Mutations in a minibinder against V-type ATP synthase subunit F

The target is V-type ATP synthase subunit F: MSIAVIGPSSFVTCFELIGASGYEEHEEGAVVATLTRLVNEGDFKLIVIPERYAGATRPVREEVMKRGRITPIFALIPDLTMETGMRMEELQAVVSLAIGTRLEL

The starting binder is: SKELKDISVDSLKILKNQFGGNKEIVEVLDKLIKKIEKEDSPEKIIQLYLDSEKELEDLAKTSKQPSLVRLAASFLKSFGEQFAYLAKYYANN

Every structure and outcome here is predicted, and none rests on a binding measurement.

The first design is Q82->V/Y89->S, in binder helix 4. Q82 lies against target M65 and I73 and hydrogen-bonds to the backbone of F74, while Y89 touches target K66 and bonds to its backbone. The pair is predicted to reduce affinity, so the starting binder remains the parent, the best design so far. The variant cannot be placed reliably on the target. Lost backbone bonds may be the cause, but neither mutation can be blamed alone.

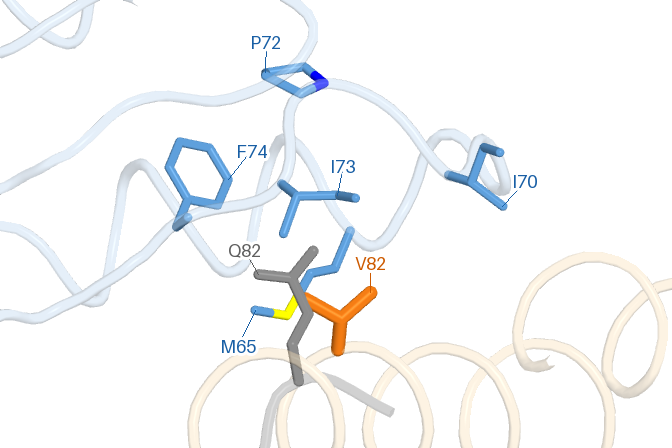
Q82->V near target M65, I73 and F74, with the old side chain gray, the new one orange and target residues blue. Here and below, any dashes link polar atoms that lie close in one sampled model; the discussion ignores those that don't recur across predictions.

I7->G removes a helix 1 side chain that touches target I70, T71 and I73. Under this mutation, predicted binding is better, and it is carried forward. Glycine only grazes I70, but binder I14 gains contact with target K45, and binder Q18 with target I3. Removing bulk may let the helix settle closer.

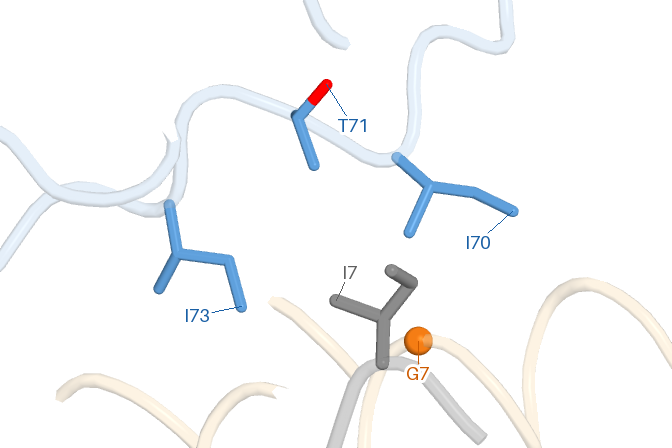
I7->G beside target I70, T71 and I73.

In helix 4, S67->M replaces a serine that hydrogen-bonds to target E90. The computed strength of binding grows, making this the parent. Methionine reaches target L80, T84 and M86, and binder L71 also meets L80. Nonpolar contact seems to suit this spot better than the exposed hydrogen bond.

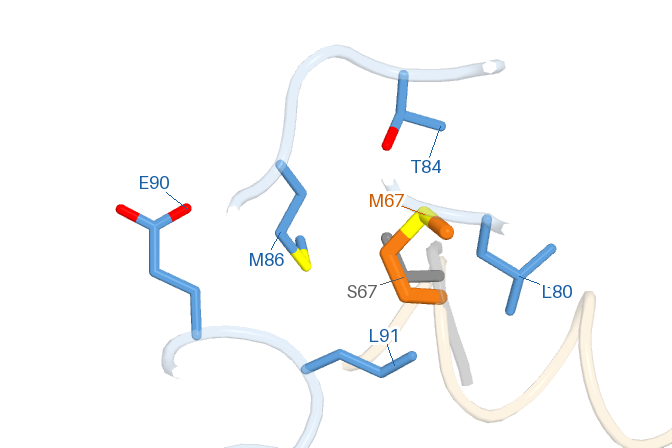
S67->M among target L80, T84, M86 and E90.

I14->H changes a helix 1 residue resting on target I3 and K45. The modelled complex is less tight than the parent's. Histidine touches target M1 instead, and several other contacts go, including that of binder Q18 with target I3. A polar ring probably fits this patch less well than an aliphatic chain.

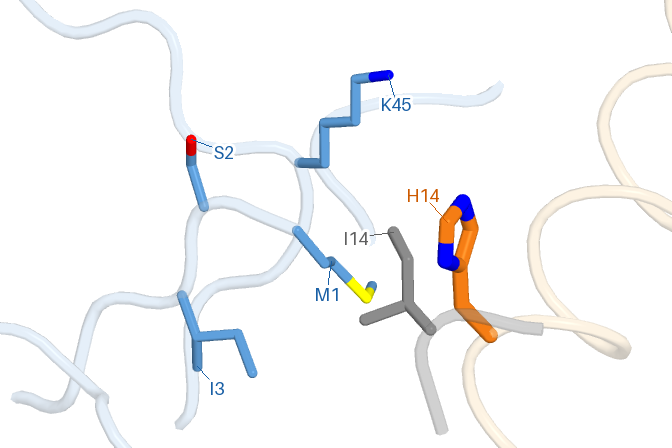
I14->H with target M1, I3 and K45.

Q82->L replaces the glutamine lying against target M65 and I73, which in this parent bonds to the backbone of P72 and F74. The predicted effect is strongly unfavorable for binding. No dependable model of the complex emerges, but leucine cannot make those hydrogen bonds, which suggests that the amide matters.

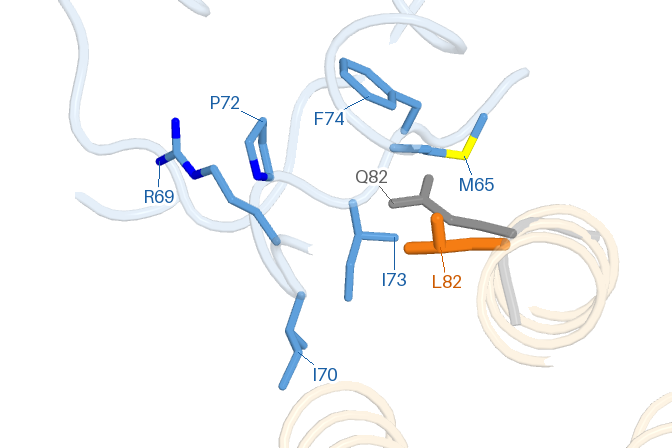
Q82->L near target M65, P72, I73 and F74.

F75->L alters the helix 4 ring nestled among target F15, V48, A75 and I77. This is predicted to be a strongly affinity-reducing change. Of those partners leucine keeps only I77, so it likely leaves much of a hydrophobic pocket empty.

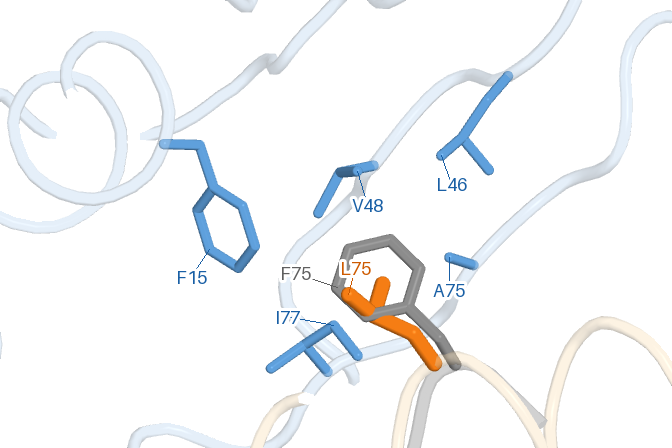
F75->L among target F15, V48, A75 and I77.

In helix 1, S11->T/I14->L changes a serine touching target I73 and the isoleucine on target I3 and K45. Predicted binding is essentially unaffected, and the parent stays. Threonine still meets I73, while leucine lies against target S2 and I3. Both mutations largely preserve the original chemistry, which may be why the pair is tolerated.

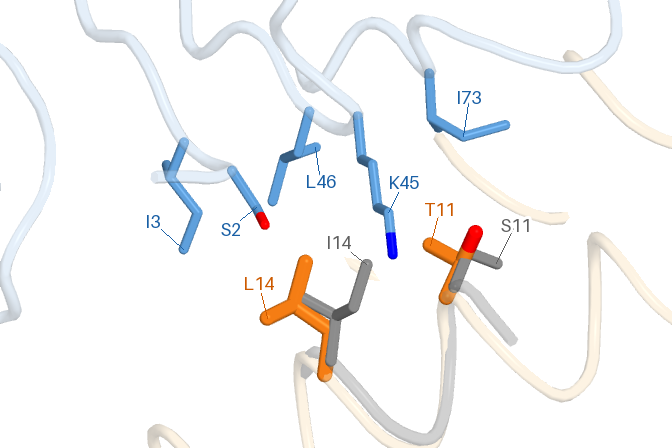
S11->T/I14->L with target S2, I3, K45 and I73.

Next is G20->Y/S78->K. Binder loop residue G20 brushes target R102, and S78, in helix 4, sits against target A75 and bonds to the backbone of L76. The expected strength of binding shrinks sharply, and the binding geometry becomes uncertain. A long, charged lysine may not fit where serine approaches the target strand, although the tyrosine could also contribute.

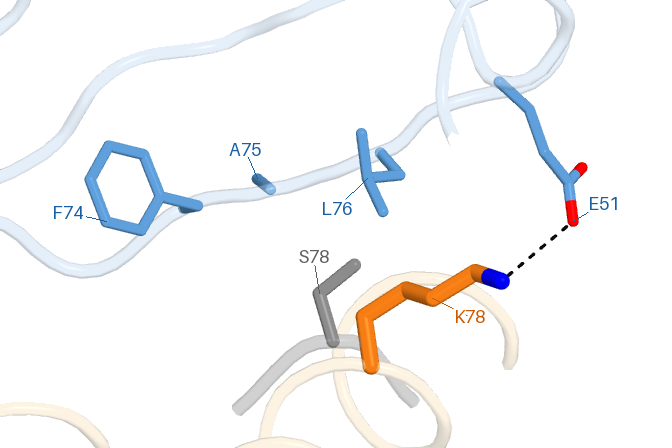
S78->K near target E51, A75 and L76.

Y90->F removes the hydroxyl from a helix 4 tyrosine that bonds to the backbone of target G68. The variant is predicted to bind less tightly than the parent. The ring still touches G68, but the bond is gone, as are binder Q82's bond to target P72 and the contacts of binder M67 and L71 with target L80. The hydroxyl plausibly helps position the whole helix.

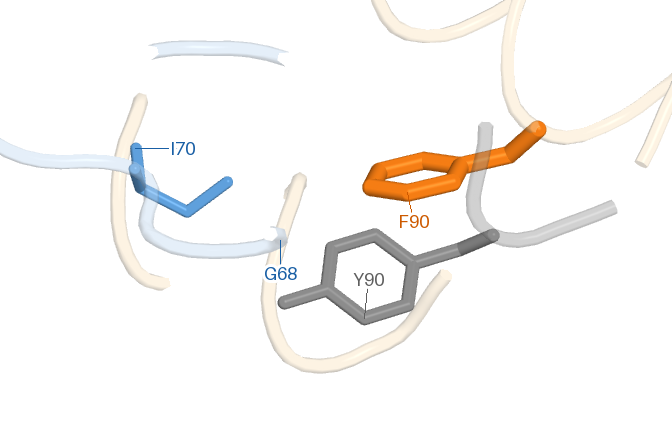
Y90->F beside target G68 and I70.

M67->Y puts a ring where methionine meets target L80, T84 and M86. The computed effect on binding is about neutral, so methionine stays. Tyrosine keeps T84 and M86, and its extra bulk apparently adds little.

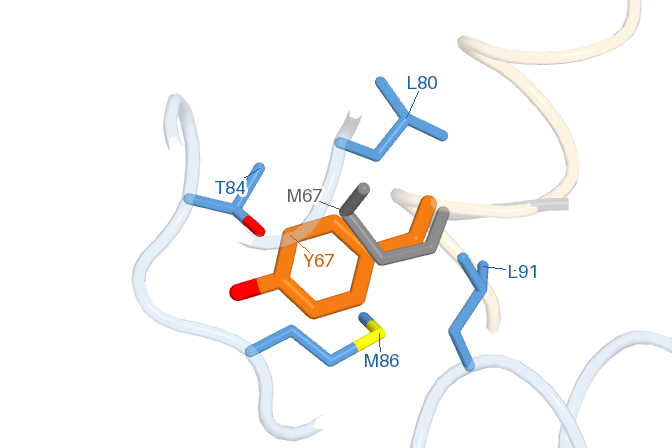
M67->Y with target L80, T84 and M86.

Q18->M replaces a helix 1 glutamine in contact with target I3 and I18. It is predicted to enhance affinity greatly, and this design becomes the parent. Methionine retains only target I18, so added contacts do not explain the gain. More likely, a nonpolar chain is easier to bury on this greasy surface than an amide that must shed water.

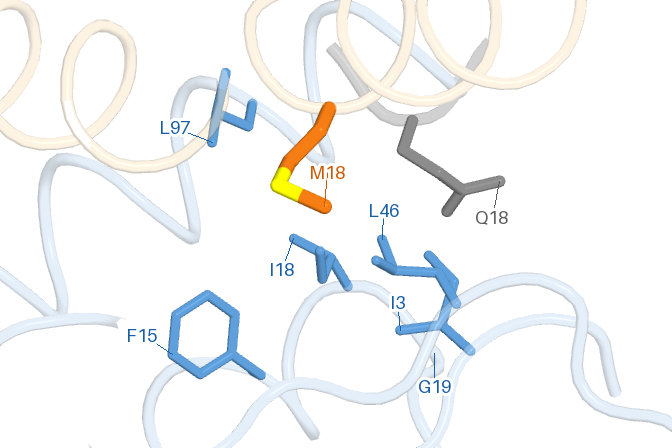
Q18->M among target I3, F15, I18 and L46.

F75->M substitutes a flexible chain for the ring contacting target F15, V48, A75 and I77. Under this mutation, modelled binding is worse. Methionine holds A75 and I77 but misses F15 and V48, suggesting that hydrophobic character alone is not enough here.

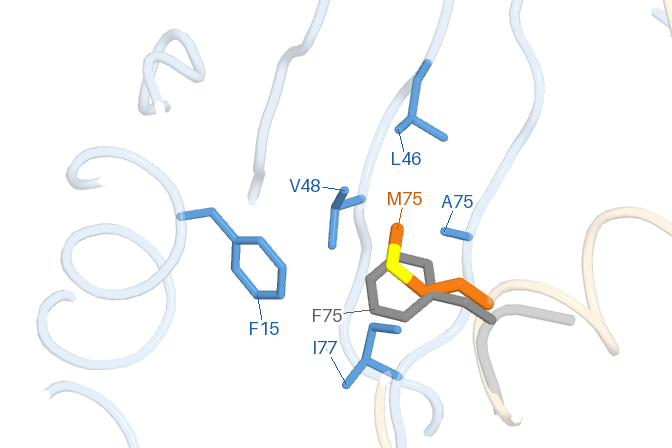
F75->M among target F15, V48, A75 and I77.

Q82->L is now made in the current parent, where glutamine still touches target M65 and I73 and bonds to the P72 and F74 backbone. Predicted binding strength falls steeply. Leucine keeps M65 and I73 without the hydrogen bonds, and binder I14 loses target I3. Since the local packing survives, the backbone bonds look like glutamine's main contribution.

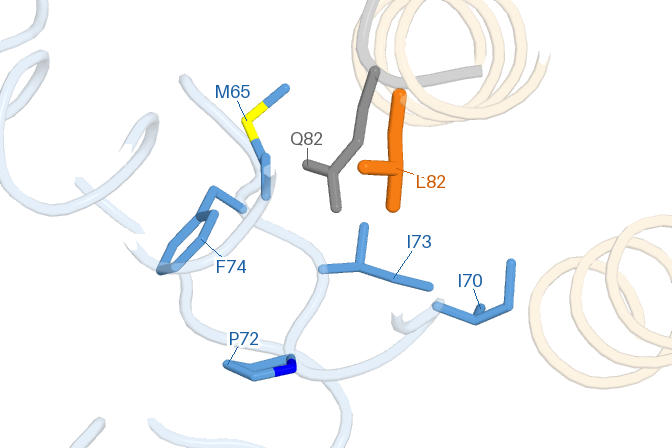
Q82->L with target M65, P72, I73 and F74.

M67->A trims a methionine that, in this parent's model, rests only on target M86. The variant is expected to bind about as tightly as the parent, which is retained. Alanine scarcely reaches M86, so a long chain seems dispensable, and the earlier gain here may owe something to removing serine.

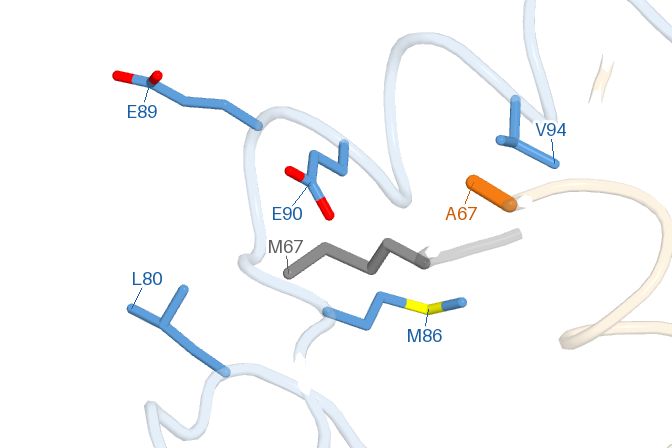
M67->A near target L80, M86 and E90.

G20->M/Y89->V changes a loop glycine with no lasting target contact and a tyrosine that touches target K66 and G68 and bonds to the K66 backbone. The predicted effect is favorable, and both mutations are carried forward. M20 lies against target I99 and makes a main-chain hydrogen bond with the backbone of A98, while V89 keeps contact with K66 without the bond. The new loop contacts offer a plausible reason, but the two mutations are not tested separately.

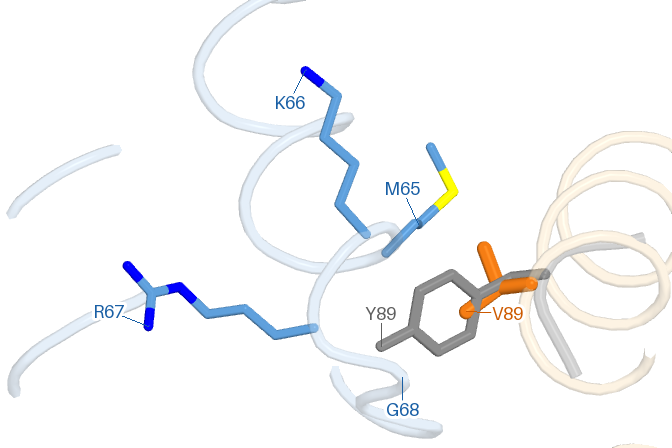
Y89->V beside target M65, K66 and G68.

V89->K replaces the valine resting on target K66. The change is computed to reduce affinity. Lysine touches K66 and bonds to its backbone, yet binder G21 and L68 lose target A98, and binder M67 loses target T84. Placing one positive charge beside another may outweigh the added bond.

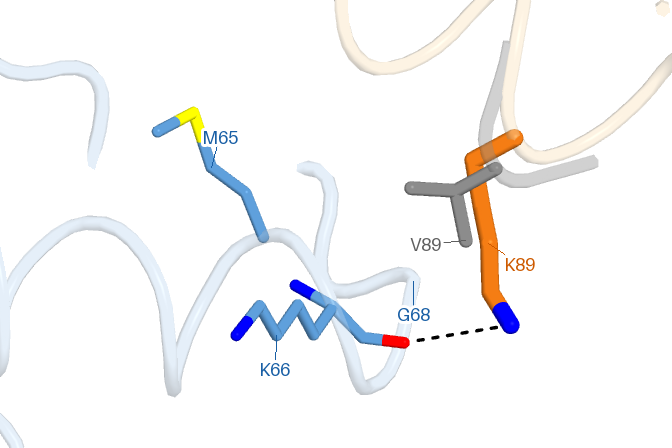
V89->K beside target M65, K66 and G68.

S11->G removes the small side chain touching target I73. Predicted binding is much the same, and the parent stands. Glycine hardly meets I73 and some distant contacts lapse, so the serine probably contributes little.

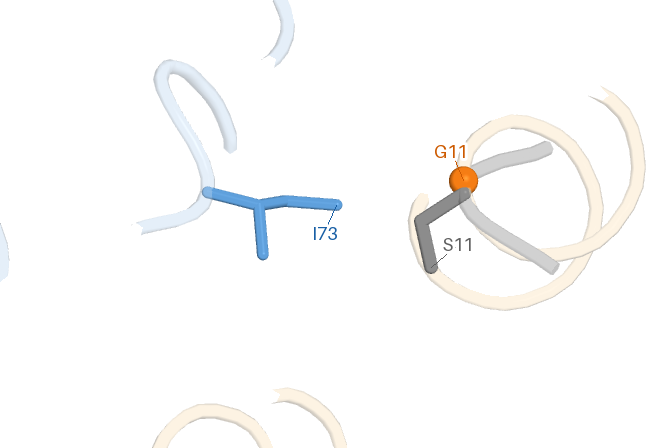
S11->G next to target I73.

F75->V puts a short, branched residue in place of the ring among target F15, V48, A75 and I77. The modelled strength of binding shrinks. Valine reaches only A75. Like leucine and methionine, it misses F15 and V48, which points to the ring's reach and shape, although the penalties do not simply follow size.

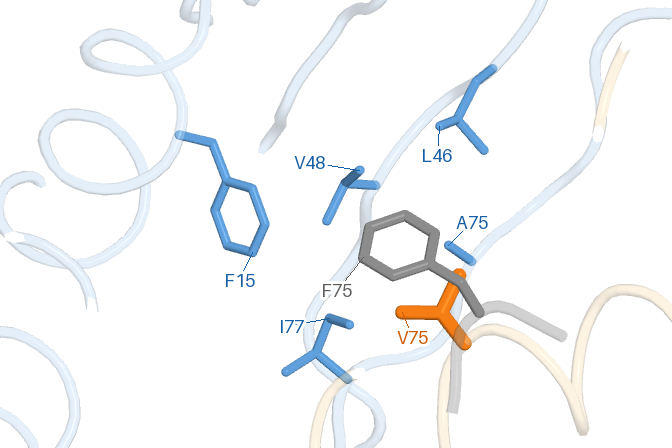
F75->V among target F15, V48, A75 and I77.

G21->D changes a binder loop glycine whose backbone bonds to that of target A98. The complex is predicted to be about as tight as the parent's, and the mutation is not kept. Aspartate finds no stable partner, and binder M67 and L68 lose some contacts. The contacts do not explain the tolerance, though this bond may simply be marginal.

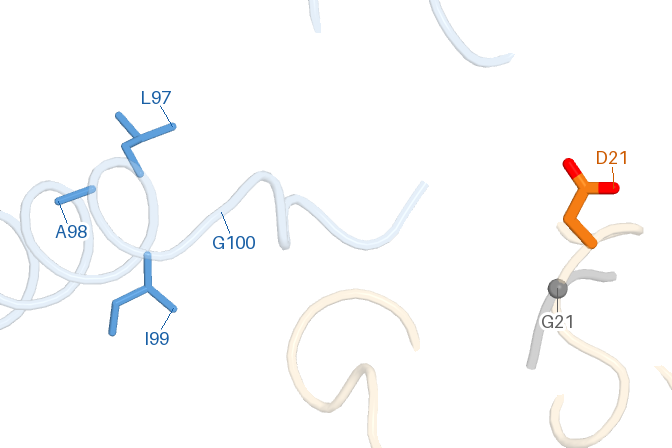
G21->D near target L97, A98, I99 and G100.

The best design overall carries I7->G/Q18->M/G20->M/S67->M/Y89->V. It has a confidently modelled interface and is predicted to bind far better than the start. Its sequence is: SKELKDGSVDSLKILKNMFMGNKEIVEVLDKLIKKIEKEDSPEKIIQLYLDSEKELEDLAKTSKQPMLVRLAASFLKSFGEQFAYLAKVYANN

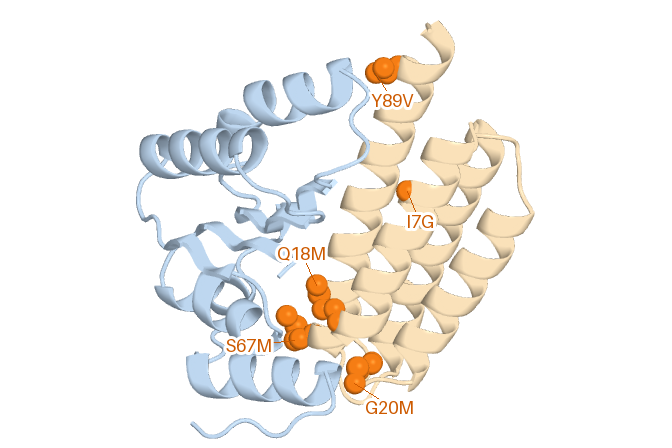
The final complex, with the target pale blue, the binder pale orange and side chains that differ from the start as orange spheres.

The predictions favor a binder whose helix 4 combines hydrophobic packing with hydrogen bonds to the target's backbone. Binder position 75 is best as phenylalanine, spanning target F15, V48, A75 and I77. Position 82 calls for glutamine, bonding to target P72 and F74, and position 90 for tyrosine, bonding to target G68. Serine at 78, bonding to target L76, is probably worth keeping, though it is changed only in a pair.

Elsewhere on the binder, the predictions favor methionine at 18, an aliphatic residue at 14, glycine over isoleucine at 7, and M20 together with V89. Position 67 does about equally well with methionine, tyrosine or alanine and less well with serine, while 11 and 21 tolerate the changes tried. The things to avoid are aliphatic replacements at 75, side chains that give up the backbone bonds at 82 or 90, polar residues at 14 and 18, and lysine at 89 beside target K66.